The target is the TnpV protein from Emergencia sp. 1XD21-10.

Target sequence: MNKRKISGERRKRMDLQKEEISYRKMGNVYLPEFQEDSEELIMEETVGKYGMMRARFLYEEKGATYSSMNLQGTLLPHLKEVNQTAEEMREMLIQKRVEALGLSEEMKNENPIKWVSSMQQITMEVENAIERELITI

Starting nanobody, numbered sequentially along the chain: QVQLVESGGGLVQAGGSLRLSCAASGIIDDLLRMGWYRQAPGKERELVAGIRMRSGSTYYADSVKGRFTISRDNAKNTVYLQMNSLKPEDTAVYYCAALDVNEFATTYWGQGTQVTVSS

Modelled complex:
Amino acid sequence: MNKRKISGERRKRMDLQKEEISYRKMGNVYLPEFQEDSEELIMEETVGKYGMMRARFLYEEKGATYSSMNLQGTLLPHLKEVNQTAEEMREMLIQKRVEALGLSEEMKNENPIKWVSSMQQITMEVENAIERELITI
Amino acid sequence: QVQLVESGGGLVQAGGSLRLSCAASGIIDDLLRMGWYRQAPGKERELVAGIRMRSGSTYYADSVKGRFTISRDNAKNTVYLQMNSLKPEDTAVYYCAALDVNEFATTYWGQGTQVTVSS
């Protein structure tokens, strides 16, 4: 029982293809929707949002790498590492972009609509940078 | 812009040791992480070891864990890779990489240093 080779079926169950079936809006108003969501939610709780994005990329674009890392037991540690780095990058990059654009608490109070739209644009650009530098490499 | 200078590569017998260094210079804002990748002929570039510069936490490829140690000197913006118990399969070009964060995030790469482990 404990030594049974079922890793292939577990990789299939943890496969990002289920994430492509449907999703709720991500970020401010939507969450990924998945019909077998307990496995996806457990995976995301384990490796985080960016870890899930990395896993999906590896599965879709670098399948041999995905399979090799999974077999060697290095996949989850890799995904956790990617997520931790991505969260650090997100925090740092948002802060630096806000400072560079002069977005302040005073601007937030004086023109909250413009402040919100600027923050949404910064967030989108930061997420794109994370994808470029950490996810799709 | 950041420039990375690797040193310490070379030829060594199996079971031997090497120590790689990578110094980051130029205009450095906030280094988020530095690390080492390697590429053997006909293979994709793979992560070997990395260190998160703010916390100092480290991470390793499973193939080198227990044999390789990454460390840092933040005052010099330098990372080191101590490679012990080298095997022929460790033969590769080793590249330093650094992720620097300002208004943008950019990964900088060194030129690479050859490590060759003979039987």
């Amino acid at each position: 029982m404990n030594k049974r080779k079922i890793s292939g079926e577990r990789r299939k169950r943890m496969d990002l293809q289920k994430e492509e079936i449907s999703y709720r809006k991500m970020g401010n108003v939507y969450l990924p929707e998945f019909q077998e969501d307990s496995e996806e939610l457990i995976m995301e709780e384990t490796v985080g949002k960016y870890g899930m994005m990395r896993a999906r990329f590896l599965y879709e674009e670098k399948g041999a790498t995905y399979s090799s890392m999974n077999l060697q037991g290095t996949l989850l540690p890799h995904l956790k590492e990617v997520n931790q780095t991505a969260e650090e990058m997100r925090e740092m990059l948002i802060q630096k972009r806000v400072e560079a654009l002069g977005l302040s608490e005073e601007m937030k109070n004086e023109n909250p609509i413009k402040w919100v739209s600027s923050m949404q644009q910064i967030t989108m650009e930061v997420e794109n940078a994370i994808e470029r530098e950490l996810i799709t490499i | 812009q950041v420039q990375l200078v690797e040193s310490g590569g070379g030829l060594v017998q199996a079971g031997g040791s090497l120590r790689l260094s990578c110094a980051a210079s130029g205009i450095i804002d906030d280094l988020l992480r530095m690390g080492w990748y390697r590429q053997a002929p006909g293979k994709e570039r793979e992560l070997v070891a990395g260190i998160r510069m703010r916390s100092g936490s480290t991470y390793y490829a499973d193939s080198v864990k227990g044999r390789f140690t990454i460390s840092r000197d933040n005052a010099k913006n330098t990372v080191y890779l101590q490679m012990n118990s080298l095997k022929p399969e460790d033969t590769a070009v080793y590249y330093c990489a650094a992720l620097d964060v300002n208004e943008f995030a950019t990964t900088y790469w060194g030129q690479g240093t050859q490590v060759t482990v003979s039987s």

All structures and binding outcomes here are computed predictions, not measurements.

The first mutant changes S to A at position 57 and A to R at position 105. The binder's S57, in CDR2, only grazes target Q84, while A105, in CDR3, rests against target M89. In the prediction, the pair appears to impair binding severely. No reliable bound arrangement emerges. A long, charged arginine may not fit where a methyl group meets methionine, though the two substitutions cannot be judged separately.

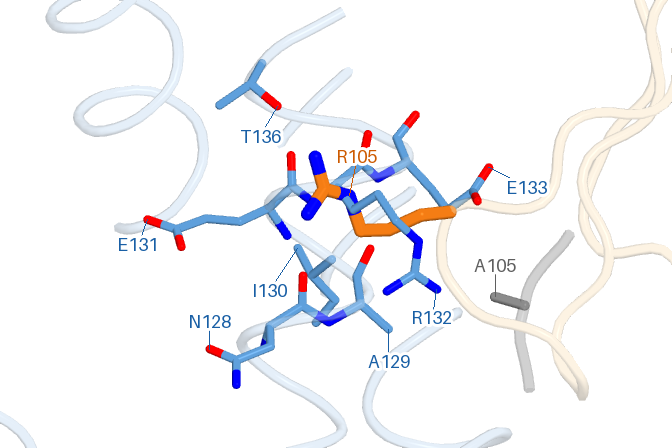
A to R at position 105, overlaid on the earlier pose near target A129, R132 and E133, with the old side chain gray, the new one orange and target residues blue. Only one of the repeated predictions is pictured each time, with dashes for its possible hydrogen bonds; the text goes by what most predictions agree on, which may be fewer bonds.

Next is L to S at position 32 in CDR1, where the leucine lies against target T85, E88 and M89. This mutant's predicted binding is far weaker than that of the working design, which is still the starting sequence. Its position on the target is uncertain. Serine is short and polar, so it probably leaves bare a helix surface that leucine covers well.

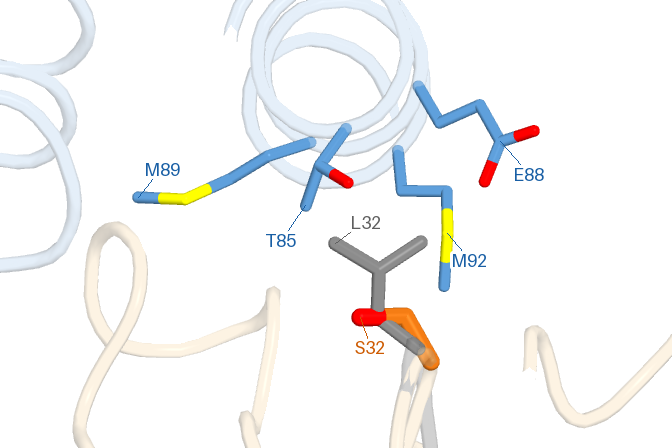
L to S at position 32, overlaid on the earlier pose beside target T85, E88, M89 and M92.

One residue along comes R to Y at position 33. The arginine lightly touches target T85, L134 and I137. Of the two, the working design is predicted to be the better binder by a wide margin. The mutant has no dependable pose, and such faint original contacts do not explain the drop. Losing the charge or adding a rigid ring could be responsible.

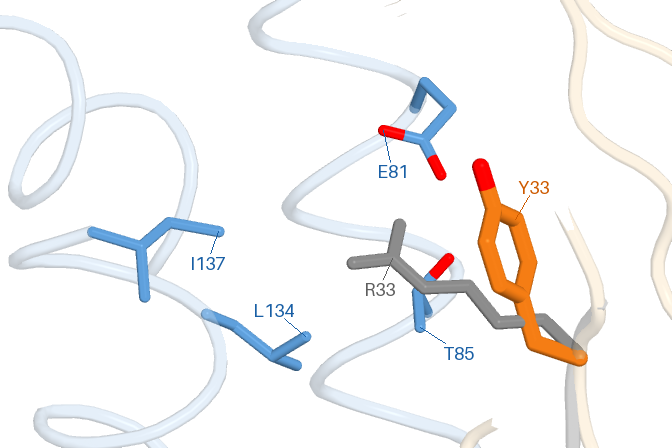
R to Y at position 33, overlaid on the earlier pose with target E81, T85, L134 and I137.

Another mutant combines Y to N at position 59 with V to Q at position 101. In CDR2, Y59 leans on target E81, and in CDR3, V101 meets target M92, L93 and K96. Predicted affinity falls sharply, with no clear placement of the nanobody. Both substitutions swap a good packing group for a polar amide, which may be especially costly beside the target's methionine and leucine.

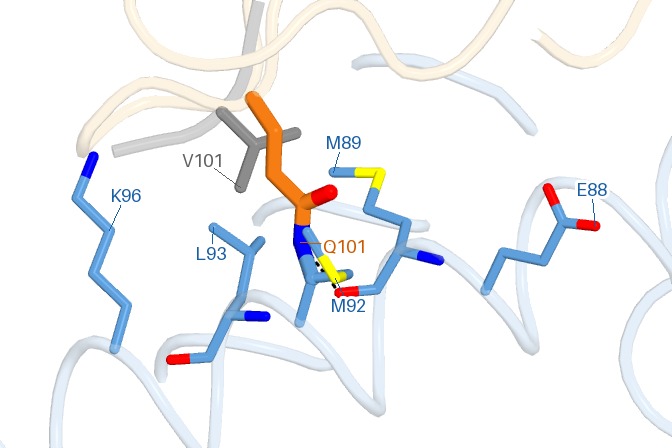
V to Q at position 101, with target M89, M92, L93 and K96.

Then there is L to R at position 99, a CDR3 residue in marginal contact with target M89, E133 and L134. As modelled, this appears to weaken binding greatly, and no convincing complex forms. Arginine could in principle pair with E133, but fitting a bulky charged group beside M89 and L134 likely costs more than that would return.

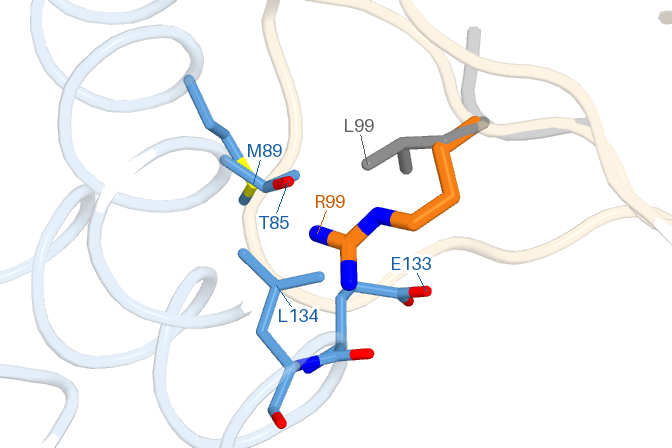
L to R at position 99, overlaid on the earlier pose near target M89, E133 and L134.

The following mutant has V to L at position 101 alone, replacing the valine that contacts target M92, L93 and K96. Its predicted binding is stronger than the working design's. L101 sits against target M89, M92 and L93, and its extra reach probably fills this hydrophobic patch better. Elsewhere, binder D29 gains a salt bridge to target K96, and the backbone of binder F104 hydrogen-bonds to target R132. Binder E103 and A105 lose their packing against target A100 and M89, respectively. L101 joins the working design.

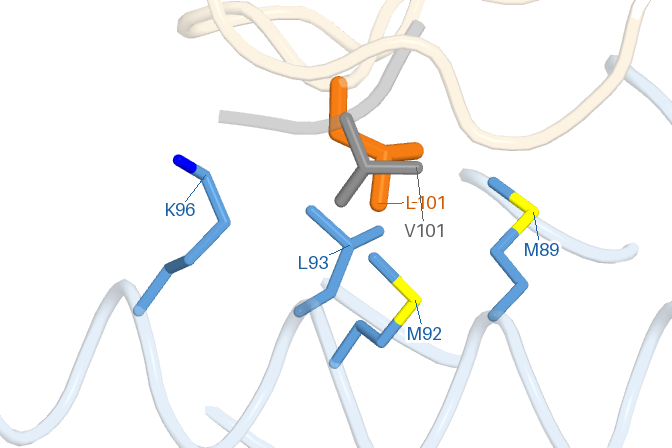
V to L at position 101, with target M89, M92, L93 and K96.

On that background come R to T at position 52, L to D at position 99 and F to V at position 104. R52, in CDR2, has a salt bridge to target E81, packs against Q84 and hydrogen-bonds to T85. Binder L99 rests on target E133, and F104 has its backbone bond to target R132. The prediction strongly prefers the working design, and leaves the mutant without a settled pose. Threonine is probably too short to replace arginine's polar contacts, and aspartate may repel E133, but neither effect is isolated.

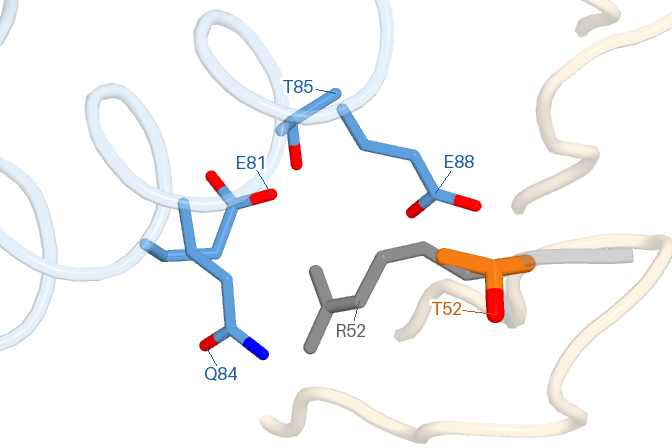
R to T at position 52, overlaid on the earlier pose with target E81, Q84, T85 and E88.

Now take Y to K at position 59 with T to Y at position 106. Y59 lies against target E81, while T106, in CDR3, just brushes target E133. Expected affinity falls relative to the working design. K59 keeps the packing and adds a salt bridge to E81, and Y106 only skims target R132 and E133. However, binder R52 loses its own bridge to E81, and framework D62 comes away from target T74. The lysine may simply be competing for an acid that already has a partner.

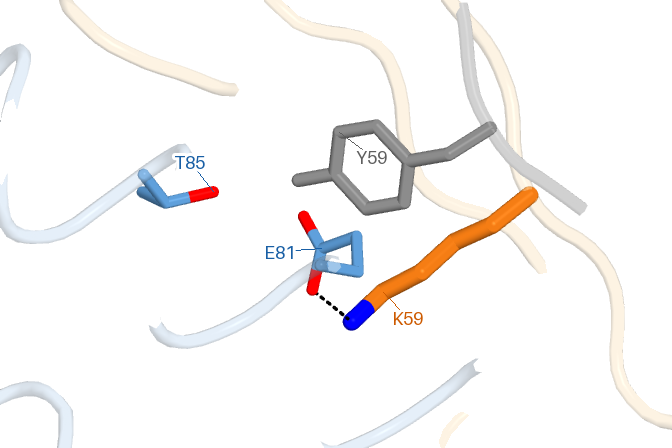
Y to K at position 59, with target E81 and T85.

A related mutant carries Y to W at position 59, F to L at position 104 and T to N at position 106. Beforehand, Y59 meets target E81, the F104 backbone bonds to target R132, and T106 hardly reaches target E133. Together, the substitutions appear to improve predicted binding. W59 still covers E81, N106 remains peripheral, and L104 now packs against target L93 and A129. Binder R52 gives up its bridge to E81, and L101 its contact with target M89. The new hydrophobic packing at 104 is a plausible source of the gain, though tryptophan's broader ring may also help. All three are carried forward.

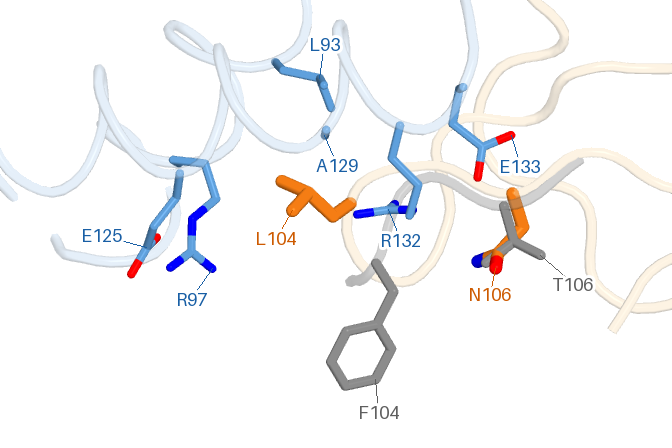
F to L at position 104 and T to N at position 106, with target L93, A129, R132 and E133.

The next combination is R to Y at position 52, L to I at position 99 and L to I at position 104. Here R52 hydrogen-bonds to target Q84 and both packs and pairs with E88. L99 contacts target E133, and L104 contacts target L93 and A129. Computed binding is much weaker than the working design's, and the nanobody shifts on the target.

Y52 now reaches target L134 and the E133 backbone, I99 stays on E133, and I104 moves to target R97. Binder R33 also bonds to E133, and W59 meets target I137. Meanwhile, binder D29, D30 and L32 lose contacts with target K96, M92 and T85, respectively. The new contacts seemingly fail to make up for those surrendered.

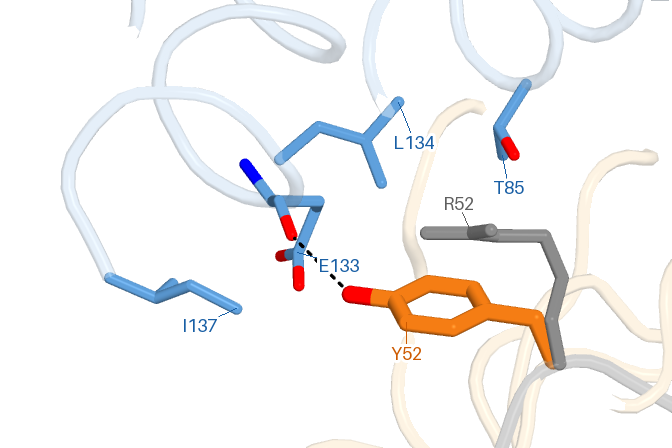
R to Y at position 52, with the earlier binder overlaid on the new pose near target T85, E133, L134 and I137.

Another mutant pairs R to L at position 54 with L to E at position 104. R54, in CDR2, lies on target M92, and L104 on target L93 and A129. The working design is by far the better predicted binder, and the mutant cannot be placed with confidence. A carboxylate probably suits the nonpolar site at 104 poorly, although losing arginine near an acidic helix could also matter.

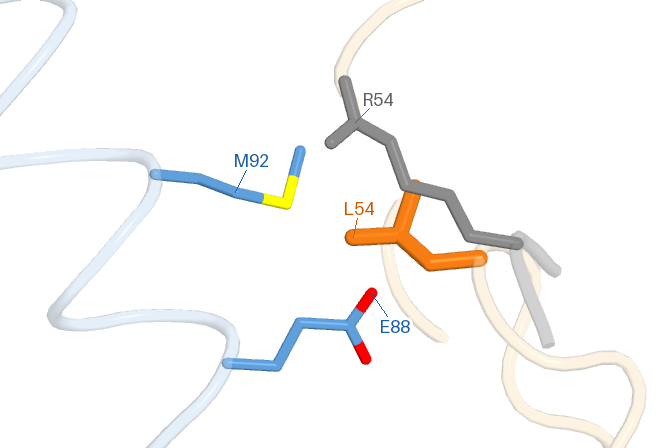
R to L at position 54, overlaid on the earlier pose with target E88 and M92.

Back in CDR1, L to I at position 31 accompanies R to K at position 33. L31 has no consistent target contact, whereas R33 now forms a salt bridge with target E81. For this mutant, predicted affinity rises. K33 keeps the bridge and adds a hydrogen bond to target T85, while I31 still finds no lasting partner. Binder L32 trades target T85 for M92, and framework E44 packs against and hydrogen-bonds to target T65. Binder D29 loses its bridge to target K96, and D30 its contact with M92. Lysine may fit better between E81 and T85, but an indirect effect of I31 on the loop is possible. Both enter the working design.

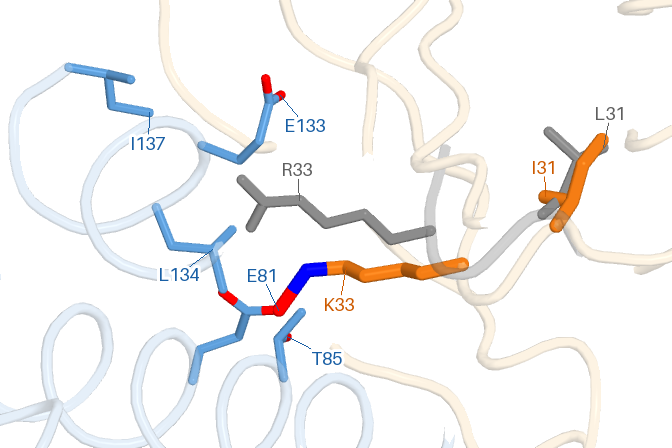
R to K at position 33 and L to I at position 31, with target E81, T85, E133 and L134.

Then comes N to S at position 102, where the CDR3 asparagine scarcely touches target K96. This appears to leave predicted binding essentially unchanged. Serine makes the same glancing contact, suggesting that neither polar side chain contributes much. The working design keeps N102.

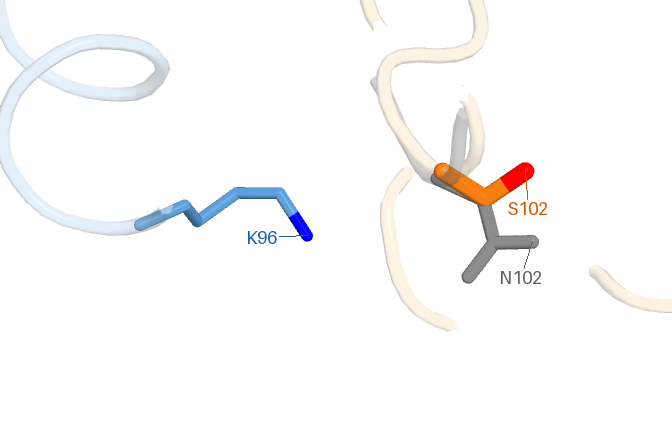
N to S at position 102, with target K96.

A further mutant has R to K at position 52, A to V at position 105 and T to V at position 107. R52 now bridges target E81 and E88, packs along Q84 and T85, and hydrogen-bonds to T85. The A105 backbone bonds to target R132, and T107 bonds to target E133 through both backbone and side chain. Modelled binding is far below the working design's, with no trustworthy pose. Lysine may not span arginine's network, valine at 107 lacks the hydroxyl, and branching at 105 may crowd the target. Any of these could contribute.

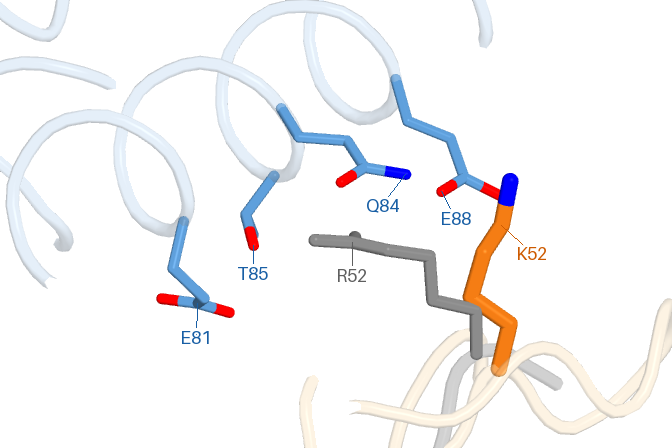
R to K at position 52, overlaid on the earlier pose with target E81, Q84, T85 and E88.

A to K at position 105 changes only the alanine whose backbone bonds to target R132. Of the two, the working design is expected to bind much better. The mutant finds no well-defined position. With the main chain so close to the target, lysine may lack room, and its charge may be unwelcome beside R132.

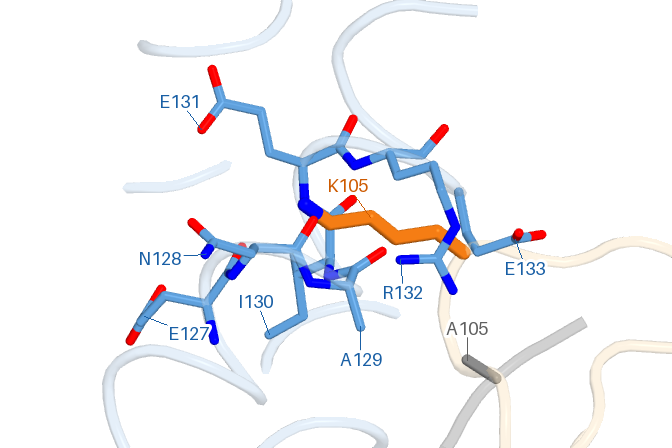
A to K at position 105, overlaid on the earlier pose near target N128, A129, R132 and E133.

A to I at position 105 puts a hydrophobic side chain at that same backbone contact with target R132. Predicted affinity drops steeply, again without a reliable complex. Since isoleucine is uncharged, bulk is the simpler explanation, and it also fits the mutants carrying lysine, arginine or valine here.

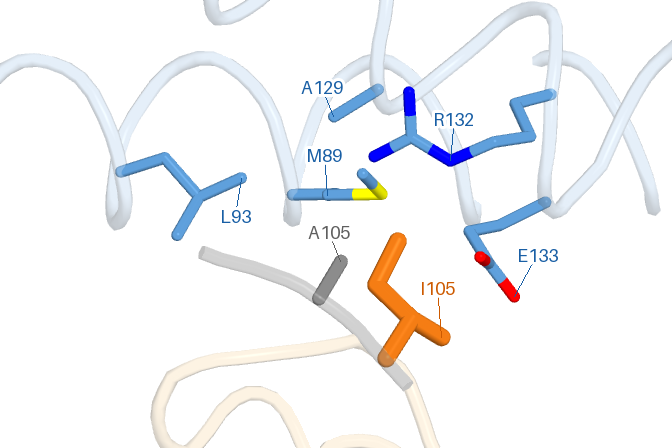
A to I at position 105, with target M89, L93, A129, R132 and E133.

Consider also L to N at position 32, R to G at position 52 and N to Q at position 106. L32 packs against target E88, M89 and M92, R52 engages target E81, Q84, T85 and E88, and N106 grazes target E133. The set appears to damage predicted binding heavily, leaving the pose unresolved. Removing a hydrophobic contact and a charged network together is the likely cause, though the individual shares are unknown.

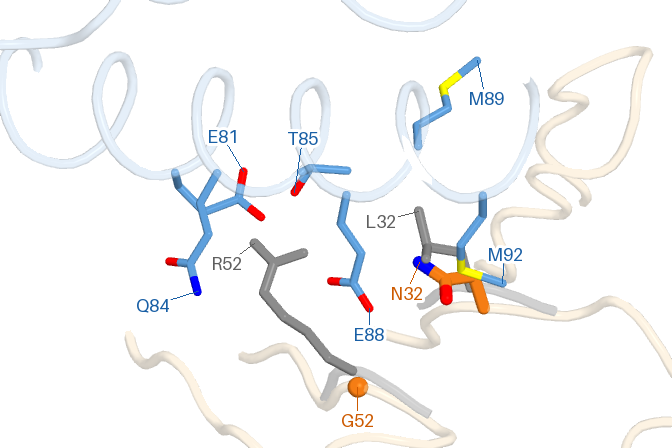
L to N at position 32 and R to G at position 52, overlaid on the earlier pose with target E81, T85, E88, M89 and M92.

The best design overall carries I31, K33, W59, L101, L104 and N106. It is predicted to bind far better than the start, with moderate confidence in the modelled interface.

Final sequence: QVQLVESGGGLVQAGGSLRLSCAASGIIDDILKMGWYRQAPGKERELVAGIRMRSGSTWYADSVKGRFTISRDNAKNTVYLQMNSLKPEDTAVYYCAALDLNELANTYWGQGTQVTVSS

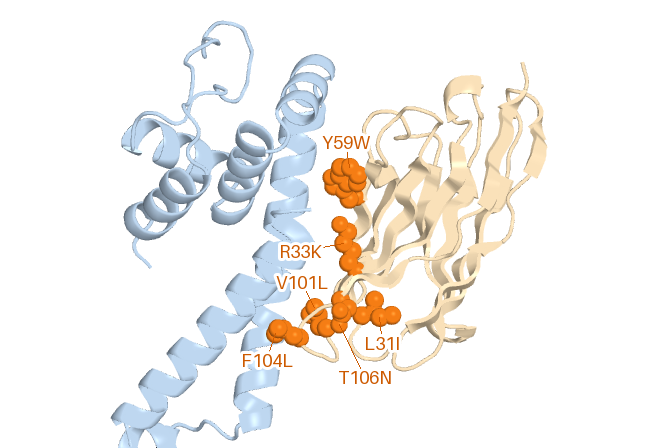
The whole final complex, with the target pale blue, the binder pale orange and side chains that differ from the start as orange spheres.

The predictions favor a binder that covers the target's hydrophobic helical patch of M89, M92, L93 and A129 with leucines at positions 32, 101 and 104. Single substitutions support the first two, while 104 is supported only in combination. Alongside, they favor complementary charges: binder K33, R52 and R54 facing the target's acidic run of E81, E88 and E91, and binder D30 facing target K96. An aromatic residue at 59 joins framework L47 against target E81, and framework E44 bonds to target T65. In CDR3, a small alanine at 105 and a hydroxyl-bearing threonine at 107 suit the close hydrogen bonding to target R132 and E133.

The same predictions argue against enlarging position 105, or placing a small polar residue at 32, tyrosine at 33 or a charge at 99. With less certainty, since the substitutions come in groups, they also discourage replacing R52, giving up the ring at 59, or making 101 or 104 polar.